Target, a bacterial toxin: MPLFTLTKRALEDLREIGRYTQGRWGREQRRTYLVQLDRCFRALAENPNQGERLDRVRPGYRKYPTGRHVIYYRTQSPGMIEIVRVLHERMDIETHL

Starting binder, a nanobody (VHH): QWQLVESGGGLVQAGGSLRLSCTASGRSIEDYIMGWYRQTAGNEREWVAFITLGGMTAYADSVKGRFTISRDNAKNTVYLQMNSLKPEDTAVYYCARLGFGDDSDDDRDYWGQGTPVTVSS

Co-folded model of the target and the binder:
């Protein structure tokens, strides 16, 4: 079984990040940044407790900042996480999560 | 020019398996999110699975645990392994290269011609 998966919304978040990065800094930076996000997702799957708990806002969710974004994820089962959203650090979590 | 060609479709009994392939020519897929969609007659295309540049995957609820998307950038190919097939999985399956913006043809989505899959009961 995979150790991690993305929601459809998180995949759409990655597409929007790619569009912004490519438009601003070109295709190589888009590739570099998206690959770095994928590496972070794998690291979170290996140690899910690194992220800050969001129990007061979204029970069972955690957040982990990386680059200019914050990864929101949850544990689906022992040893498996789901990446729920990848939002810019200035976005209001209560309106976007 | 740039083309996506699907293969591996066919007729299979319920409970069976198929592996779809999608090979790109002309341009590399390594920098793009790739996906599979499916379409039944009279309906809009429905998302099935995505795979990112780094190999992260996403699946529609209807196929989670049964379907697996993978990529082999060296072969310029994306795969969809379909297990425990149901009659409801009967559709034409399309491969897609997902774009990232609107500034050129490279930034829009591209689609294959489709490969039909029929699952009999």
């Amino acid at each position: 079984m995979p150790l991690f998966t993305l929601t459809k919304r998180a995949l759409e978040d990655l597409r929007e990040i790619g569009r912004y990065t490519q438009g601003r800094w070109g295709r190589e930076q888009r590739r570099t940044y998206l690959v770095q996000l994928d590496r972070c997702f794998r690291a979170l799957a290996e140690n899910p407790n690194q992220g800050e708990r969001l129990d007061r806002v979204r029970p069972g969710y955690r957040k982990y900042p990386t680059g200019r974004h914050v990864i929101y994820y949850r544990t689906q089962s022992p040893g498996m996480i789901e990446i729920v959203r990848v939002l810019h650090e200035r976005m209001d979590i209560e309106t976007h999560l | 020019q740039w083309q996506l060609v699907e293969s591996g479709g066919g007729l299979v009994q319920a409970g069976g398996s198929l592996r779809l392939s999608c090979t790109a020519s002309g341009r590399s897929i390594e920098d793009y999110i790739m996906g599979w969609y499916r379409q039944t007659a009279g309906n809009e295309r429905e998302w099935v699975a995505f795979i990112t540049l780094g190999g992260m995957t996403a699946y529609a609820d209807s196929v989670k645990g049964r379907f697996t998307i993978s990529r082999d950038n060296a072969k310029n190919t994306v795969y969809l392994q379909m297990n425990s097939l149901k009659p409801e999985d009967t559709a034409v399956y399309y491969c897609a290269r997902l774009g990232f913006g609107d500034d050129s043809d490279d930034d829009r989505d591209y689609w294959g011609q489709g490969t039909p899959v029929t699952v009999s009961s």

The site on the toxin is mostly helical. It combines an arginine-rich surface (R15, R19, R27, R30, R31) with nonpolar residues (L11, L14, L34, V35, F41), the acidic D38 and a strand carrying F4, T5 and L6. The nanobody meets it with its CDR loops and part of its framework. Numbering runs sequentially along each chain, not by an antibody scheme. Every structure and binding outcome here is computed rather than measured. Each step makes one substitution in the parent sequence, the best design up to that point.

Assuming the L98G variant were built, would it beat the parent sequence at binding the toxin? Probably not; it is predicted to fall far short. In CDR3, L98 rests against target R15, whose long side chain offers a hydrocarbon surface as well as a charge. With glycine, no reliable binding arrangement emerges, plausibly because that support is gone and the loop is more flexible.

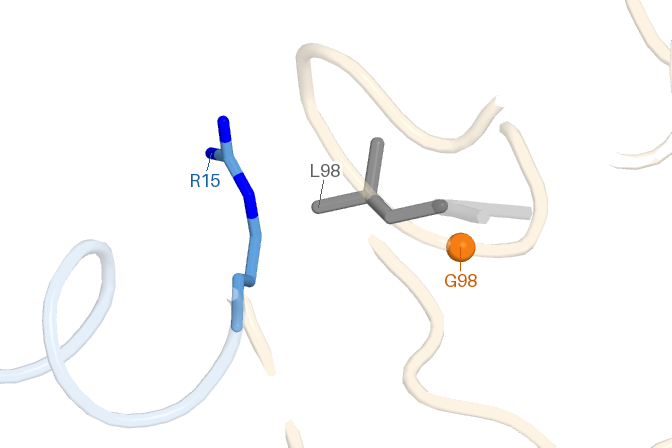
L98G beside target R15, with the old side chain in gray, the new one in orange and target residues in blue. The close-ups each come from a single predicted structure, whose polar contacts are dashed; the text counts only contacts that most of the models share.

Would G99R be a step backward for this binder? Yes, predicted binding worsens sharply. The backbone of G99 in CDR3 hydrogen-bonds to target R15. The arginine variant cannot be placed on the toxin with confidence, perhaps because it brings bulk and positive charge where the loop must closely approach another arginine.

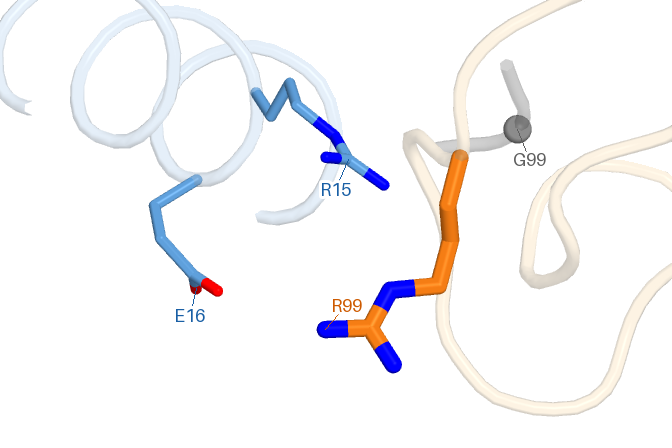
G99R with target R15 and E16.

Does F100P compromise binding? Yes, and severely, according to the prediction. F100 in CDR3 lies against target R15, G18, R19, R30 and L34, and its backbone hydrogen-bonds to R19. Proline removes the broad aromatic face and restricts the backbone, either of which could explain why the modelled complex becomes uncertain.

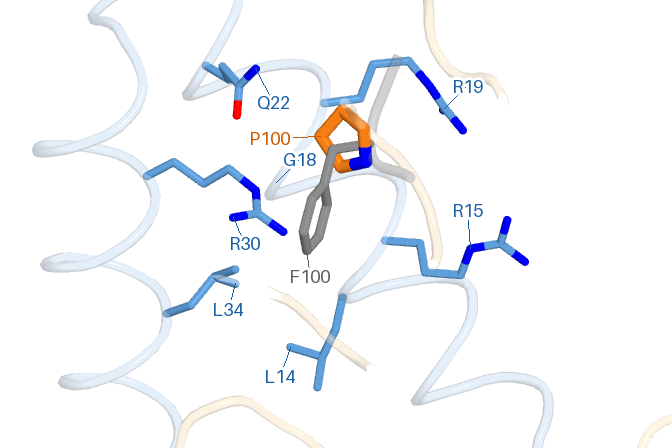
F100P among target R15, G18, R19, R30 and L34.

Is G54E tolerated without loss of affinity? Yes, and predicted affinity even improves. G54 in CDR2 makes backbone hydrogen bonds to target D38 and R42. Glutamate keeps the bond to R42 and lays its side chain against target V35 and D38. Elsewhere, binder L53 loses contact with target R31, and binder F100 loses its backbone bond to target R19. The added packing seems to outweigh these losses, and E54 enters the parent sequence.

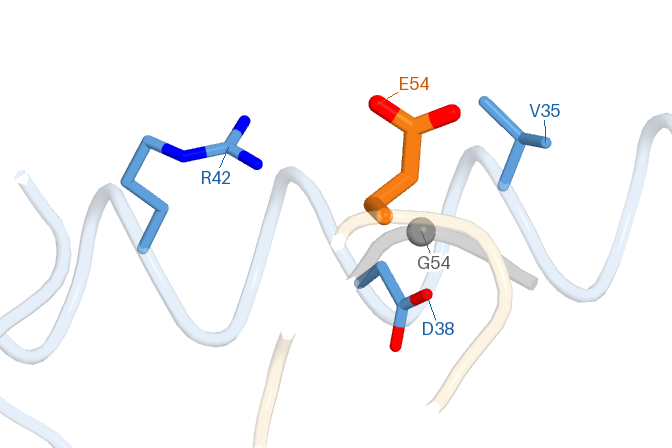
G54E with target V35, D38 and R42.

If D109E were made, would it bind better than the new parent sequence? Probably not; it is expected to be far weaker. D109 in CDR3 forms a salt bridge with target R15. Glutamate has the same charge and just one more methylene group, yet it leaves the binder without a dependable placement. This suggests that reach and geometry matter here as well as charge.

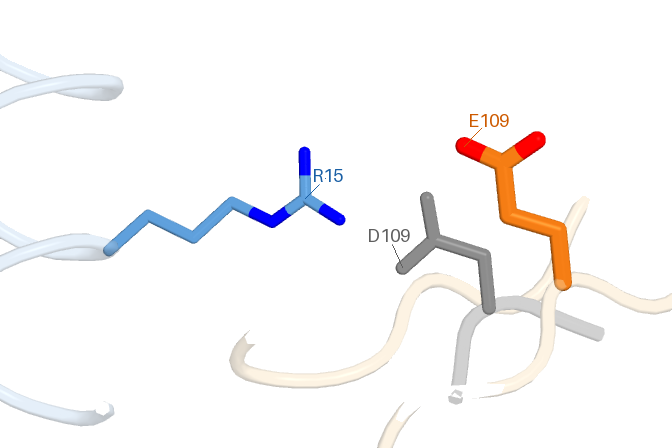
D109E beside target R15.

Would D107S set the binder back? Yes, modelled binding becomes much worse. D107 in CDR3 hydrogen-bonds to target Q22, whereas serine holds no consistent contact with the toxin. Binder D31 gains a salt bridge to target R27, but binder L98 comes away from target R15. The shorter, neutral side chain may therefore alter how the whole loop sits.

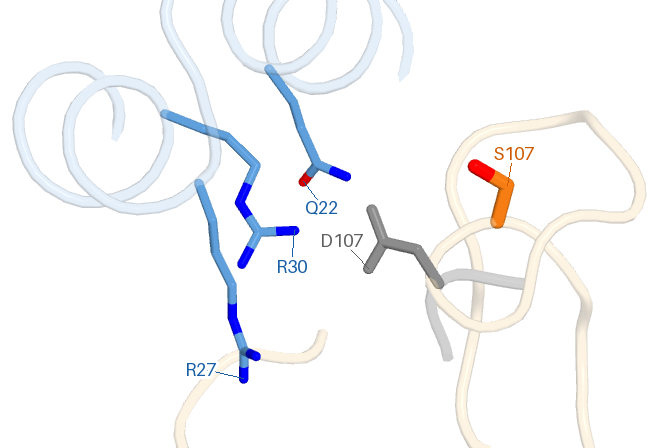
D107S with target Q22, R27 and R30.

Is binding compromised by E54R? Yes, the predicted loss is large. Like glutamate, arginine at this CDR2 position leans on target V35 and D38, though the backbone hydrogen bond moves from target R42 to D38. Its positive charge now sits close to target R39 and R42, so repulsion is the likely cost.

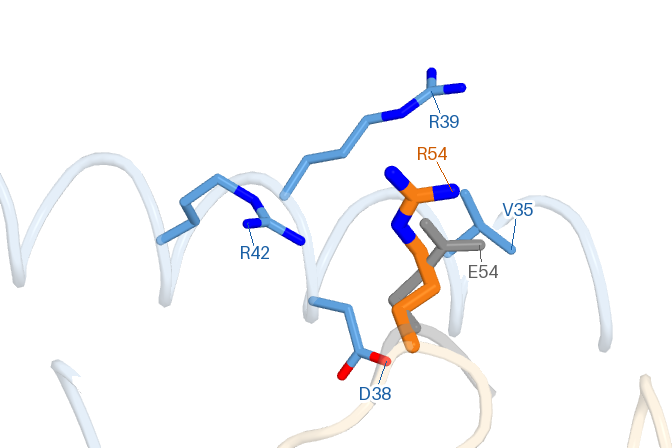
E54R with target V35, D38, R39 and R42.

Can the binder take A58N without losing affinity? No, computed affinity drops steeply. A58 in CDR2 sets its methyl group against target L6, the residue with which binder T57 makes a backbone-to-backbone hydrogen bond. Asparagine yields no convincing complex, probably because a larger, polar group fits poorly against this nonpolar part of the strand.

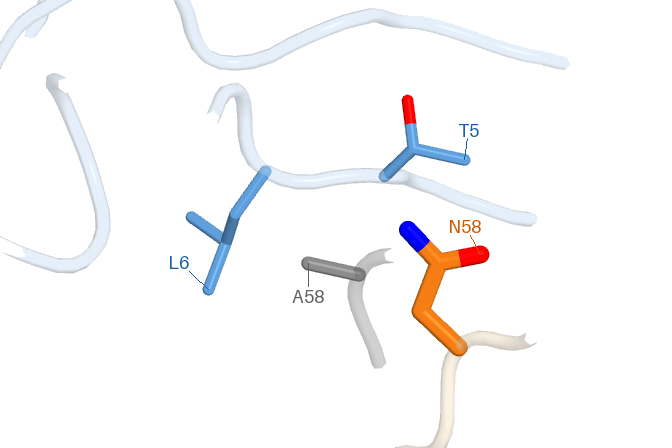
A58N beside target T5 and L6.

Would a G101A variant outdo the parent sequence at binding the toxin? Probably not; it is predicted to fall short. G101 in CDR3 only grazes target R19, and alanine only grazes target Q22, so the contacts do not explain the loss. The loop may rely on a backbone shape that glycine adopts more easily.

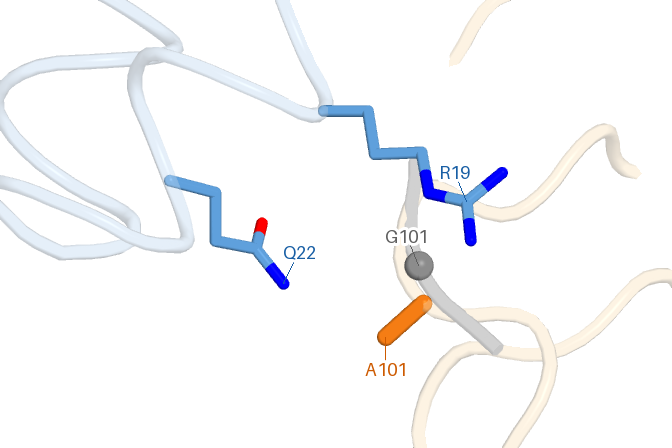
G101A near target R19 and Q22.

Would D106S be a move backward? Yes, a large one for predicted binding. D106 in CDR3 forms a salt bridge with target R27 in the starting design, though it only brushes that residue in the current parent sequence. With serine, the binder's position becomes uncertain. So light a contact hardly accounts for this, but longer-range attraction to the toxin's arginines might.

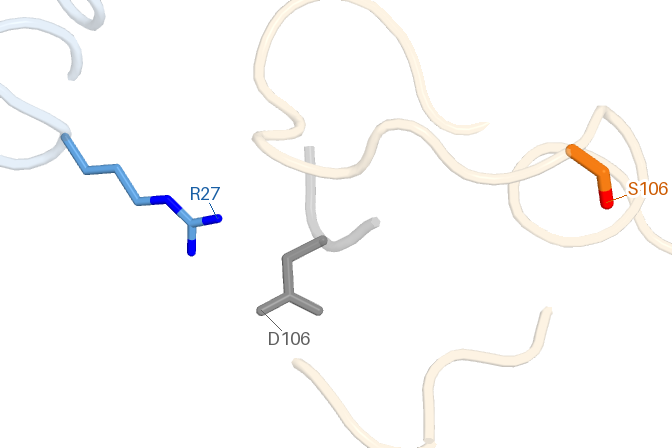
D106S near target R27, with the variant laid onto the earlier design's pose.

Does D31Y undermine binding? Yes, binding is expected to suffer badly. D31 in CDR1 lies against target R31 and forms a salt bridge with it, while its backbone hydrogen-bonds to target R30. Tyrosine gives no well-defined complex. Aromatic rings can stack on arginine, but here that appears to be no substitute for a compact negative charge.

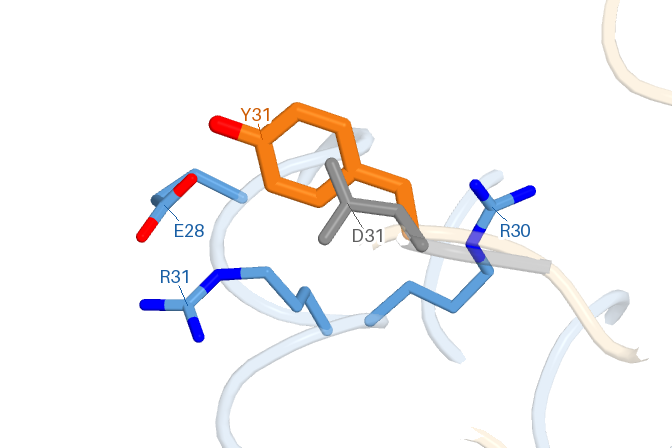
D31Y with target E28, R30 and R31.

Is D31W tolerated with affinity intact? No, predicted affinity is far lower. Tryptophan cannot reproduce the salt bridge from D31 to target R31, and this variant also lacks a trustworthy placement. Both aromatic substitutions remove charge and add bulk at once, so they cannot show which change matters more.

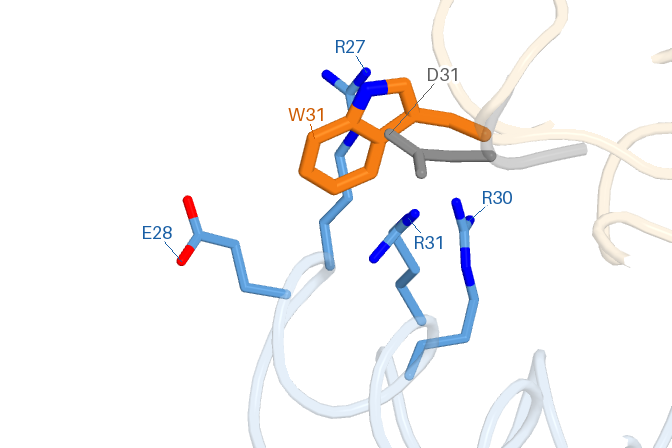
D31W with target R27, E28, R30 and R31.

Assuming E54V were built, would it beat the parent sequence? Most likely, yes; its predicted binding is stronger. Glutamate contacts target V35 and D38 and bonds through its backbone to R42, while valine instead nestles against target L34 and V35. A compact hydrophobic side chain plausibly suits that patch and avoids putting an acid beside D38.

The effects spread. Binder E30 gains a backbone hydrogen bond to target R31, binder I33 reaches target R15, and binder M56 reaches target L14. Meanwhile, binder F100 leaves target L34, and binder D107 loses its bond to target Q22. V54 is carried forward.

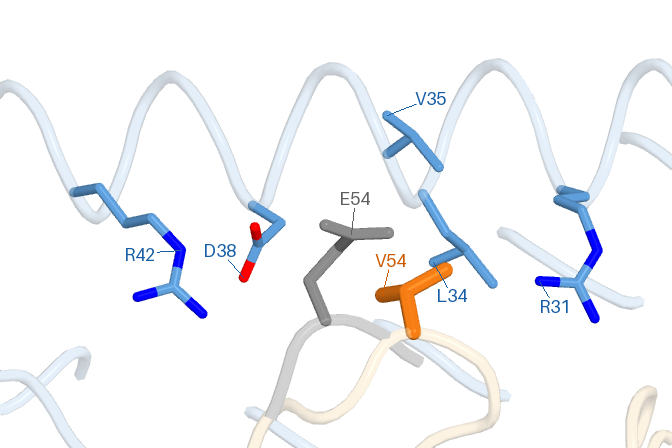
E54V among target R31, L34, V35, D38 and R42.

Would L98F be a step backward? No, in the prediction it is more like standing still. Phenylalanine rests against target R15 as leucine does, and binder D107 regains its hydrogen bond to target Q22. Taken with L98G, this suggests that the position needs a substantial nonpolar side chain but gains nothing from a ring. The parent sequence keeps L98.

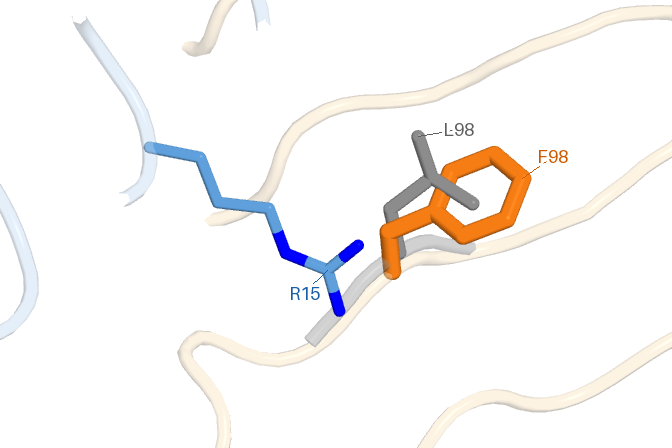
L98F beside target R15.

Does E30R compromise binding? No, modelled binding stays about the same. E30 in CDR1 hydrogen-bonds to target R31 through its backbone. Arginine keeps that bond, adds a salt bridge to target E28 and lies against R31, bringing like charges together. Binder M56 also picks up target L34. The gains and the repulsion may cancel, and the parent sequence retains E30.

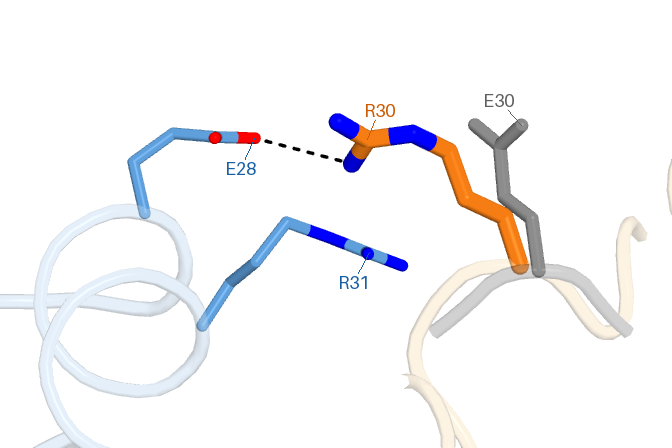
E30R with target E28 and R31.

Is F100W accepted without loss of affinity? Yes, and computed affinity rises. F100 in CDR3 touches target R15, G18, R19 and R30, and tryptophan keeps all but R19. Hydrogen bonds from the backbone of binder D31 to target R30 and from binder Y32 to target R27 also disappear. These changes do not explain the gain, though the larger, electron-rich indole ring may interact better with the flanking arginines. W100 is kept.

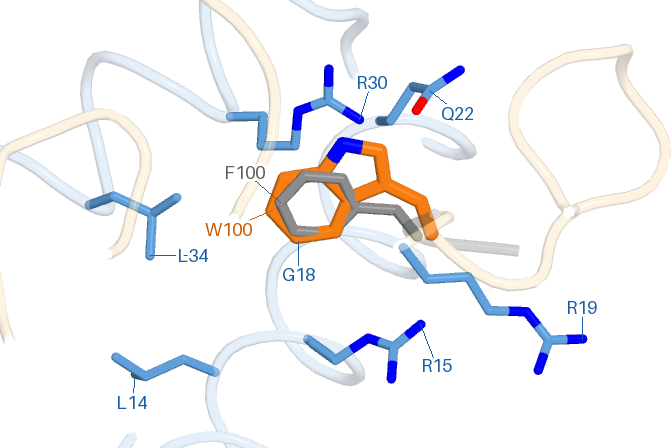
F100W among target R15, G18, R19 and R30.

The best design carries G54V, reached by way of glutamate, and F100W. It is predicted to bind far better than the starting nanobody, with a confidently modelled interface.

Its sequence: QWQLVESGGGLVQAGGSLRLSCTASGRSIEDYIMGWYRQTAGNEREWVAFITLVGMTAYADSVKGRFTISRDNAKNTVYLQMNSLKPEDTAVYYCARLGWGDDSDDDRDYWGQGTPVTVSS

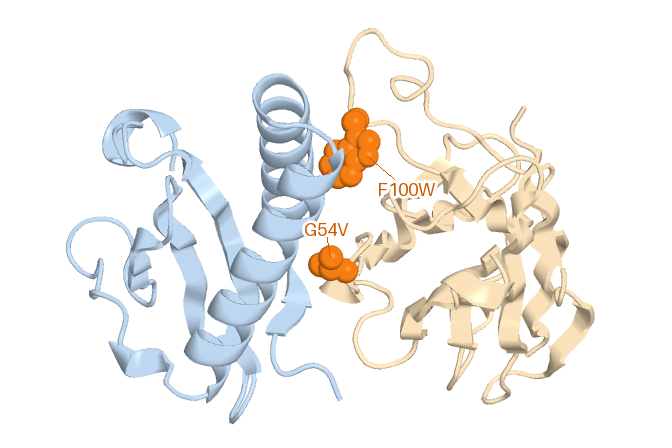
The whole final complex, with the target in pale blue, the binder in pale orange and the side chains changed by G54V and F100W as orange spheres.

Against this toxin, the predictions favor a binder that meets the arginines with both short acids and broad nonpolar surfaces. Binder D31, D106 and D109 pair with target R31, R27 and R15, respectively, and D107 is worth keeping although its contact comes and goes. Binder position 98 accepts leucine or phenylalanine against target R15, while position 100 favors a large aromatic, with tryptophan the best of those tried. Glycine is preferred on either side of it, at 99 and 101.

On the nonpolar part of the site, the predictions favor valine at binder position 54 against target L34 and V35, and a small alanine at 58 against target L6. Binder I33, W47, F50, L53, M56, T57 and K64 also support the modelled interface, though their preferences are untested. The changes to avoid are replacing those aspartates (even with glutamate at 109), placing positive charge near target R39 and R42, putting a larger polar group at binder position 58, and stripping side chains from CDR3 or enlarging its glycines at 99 and 101.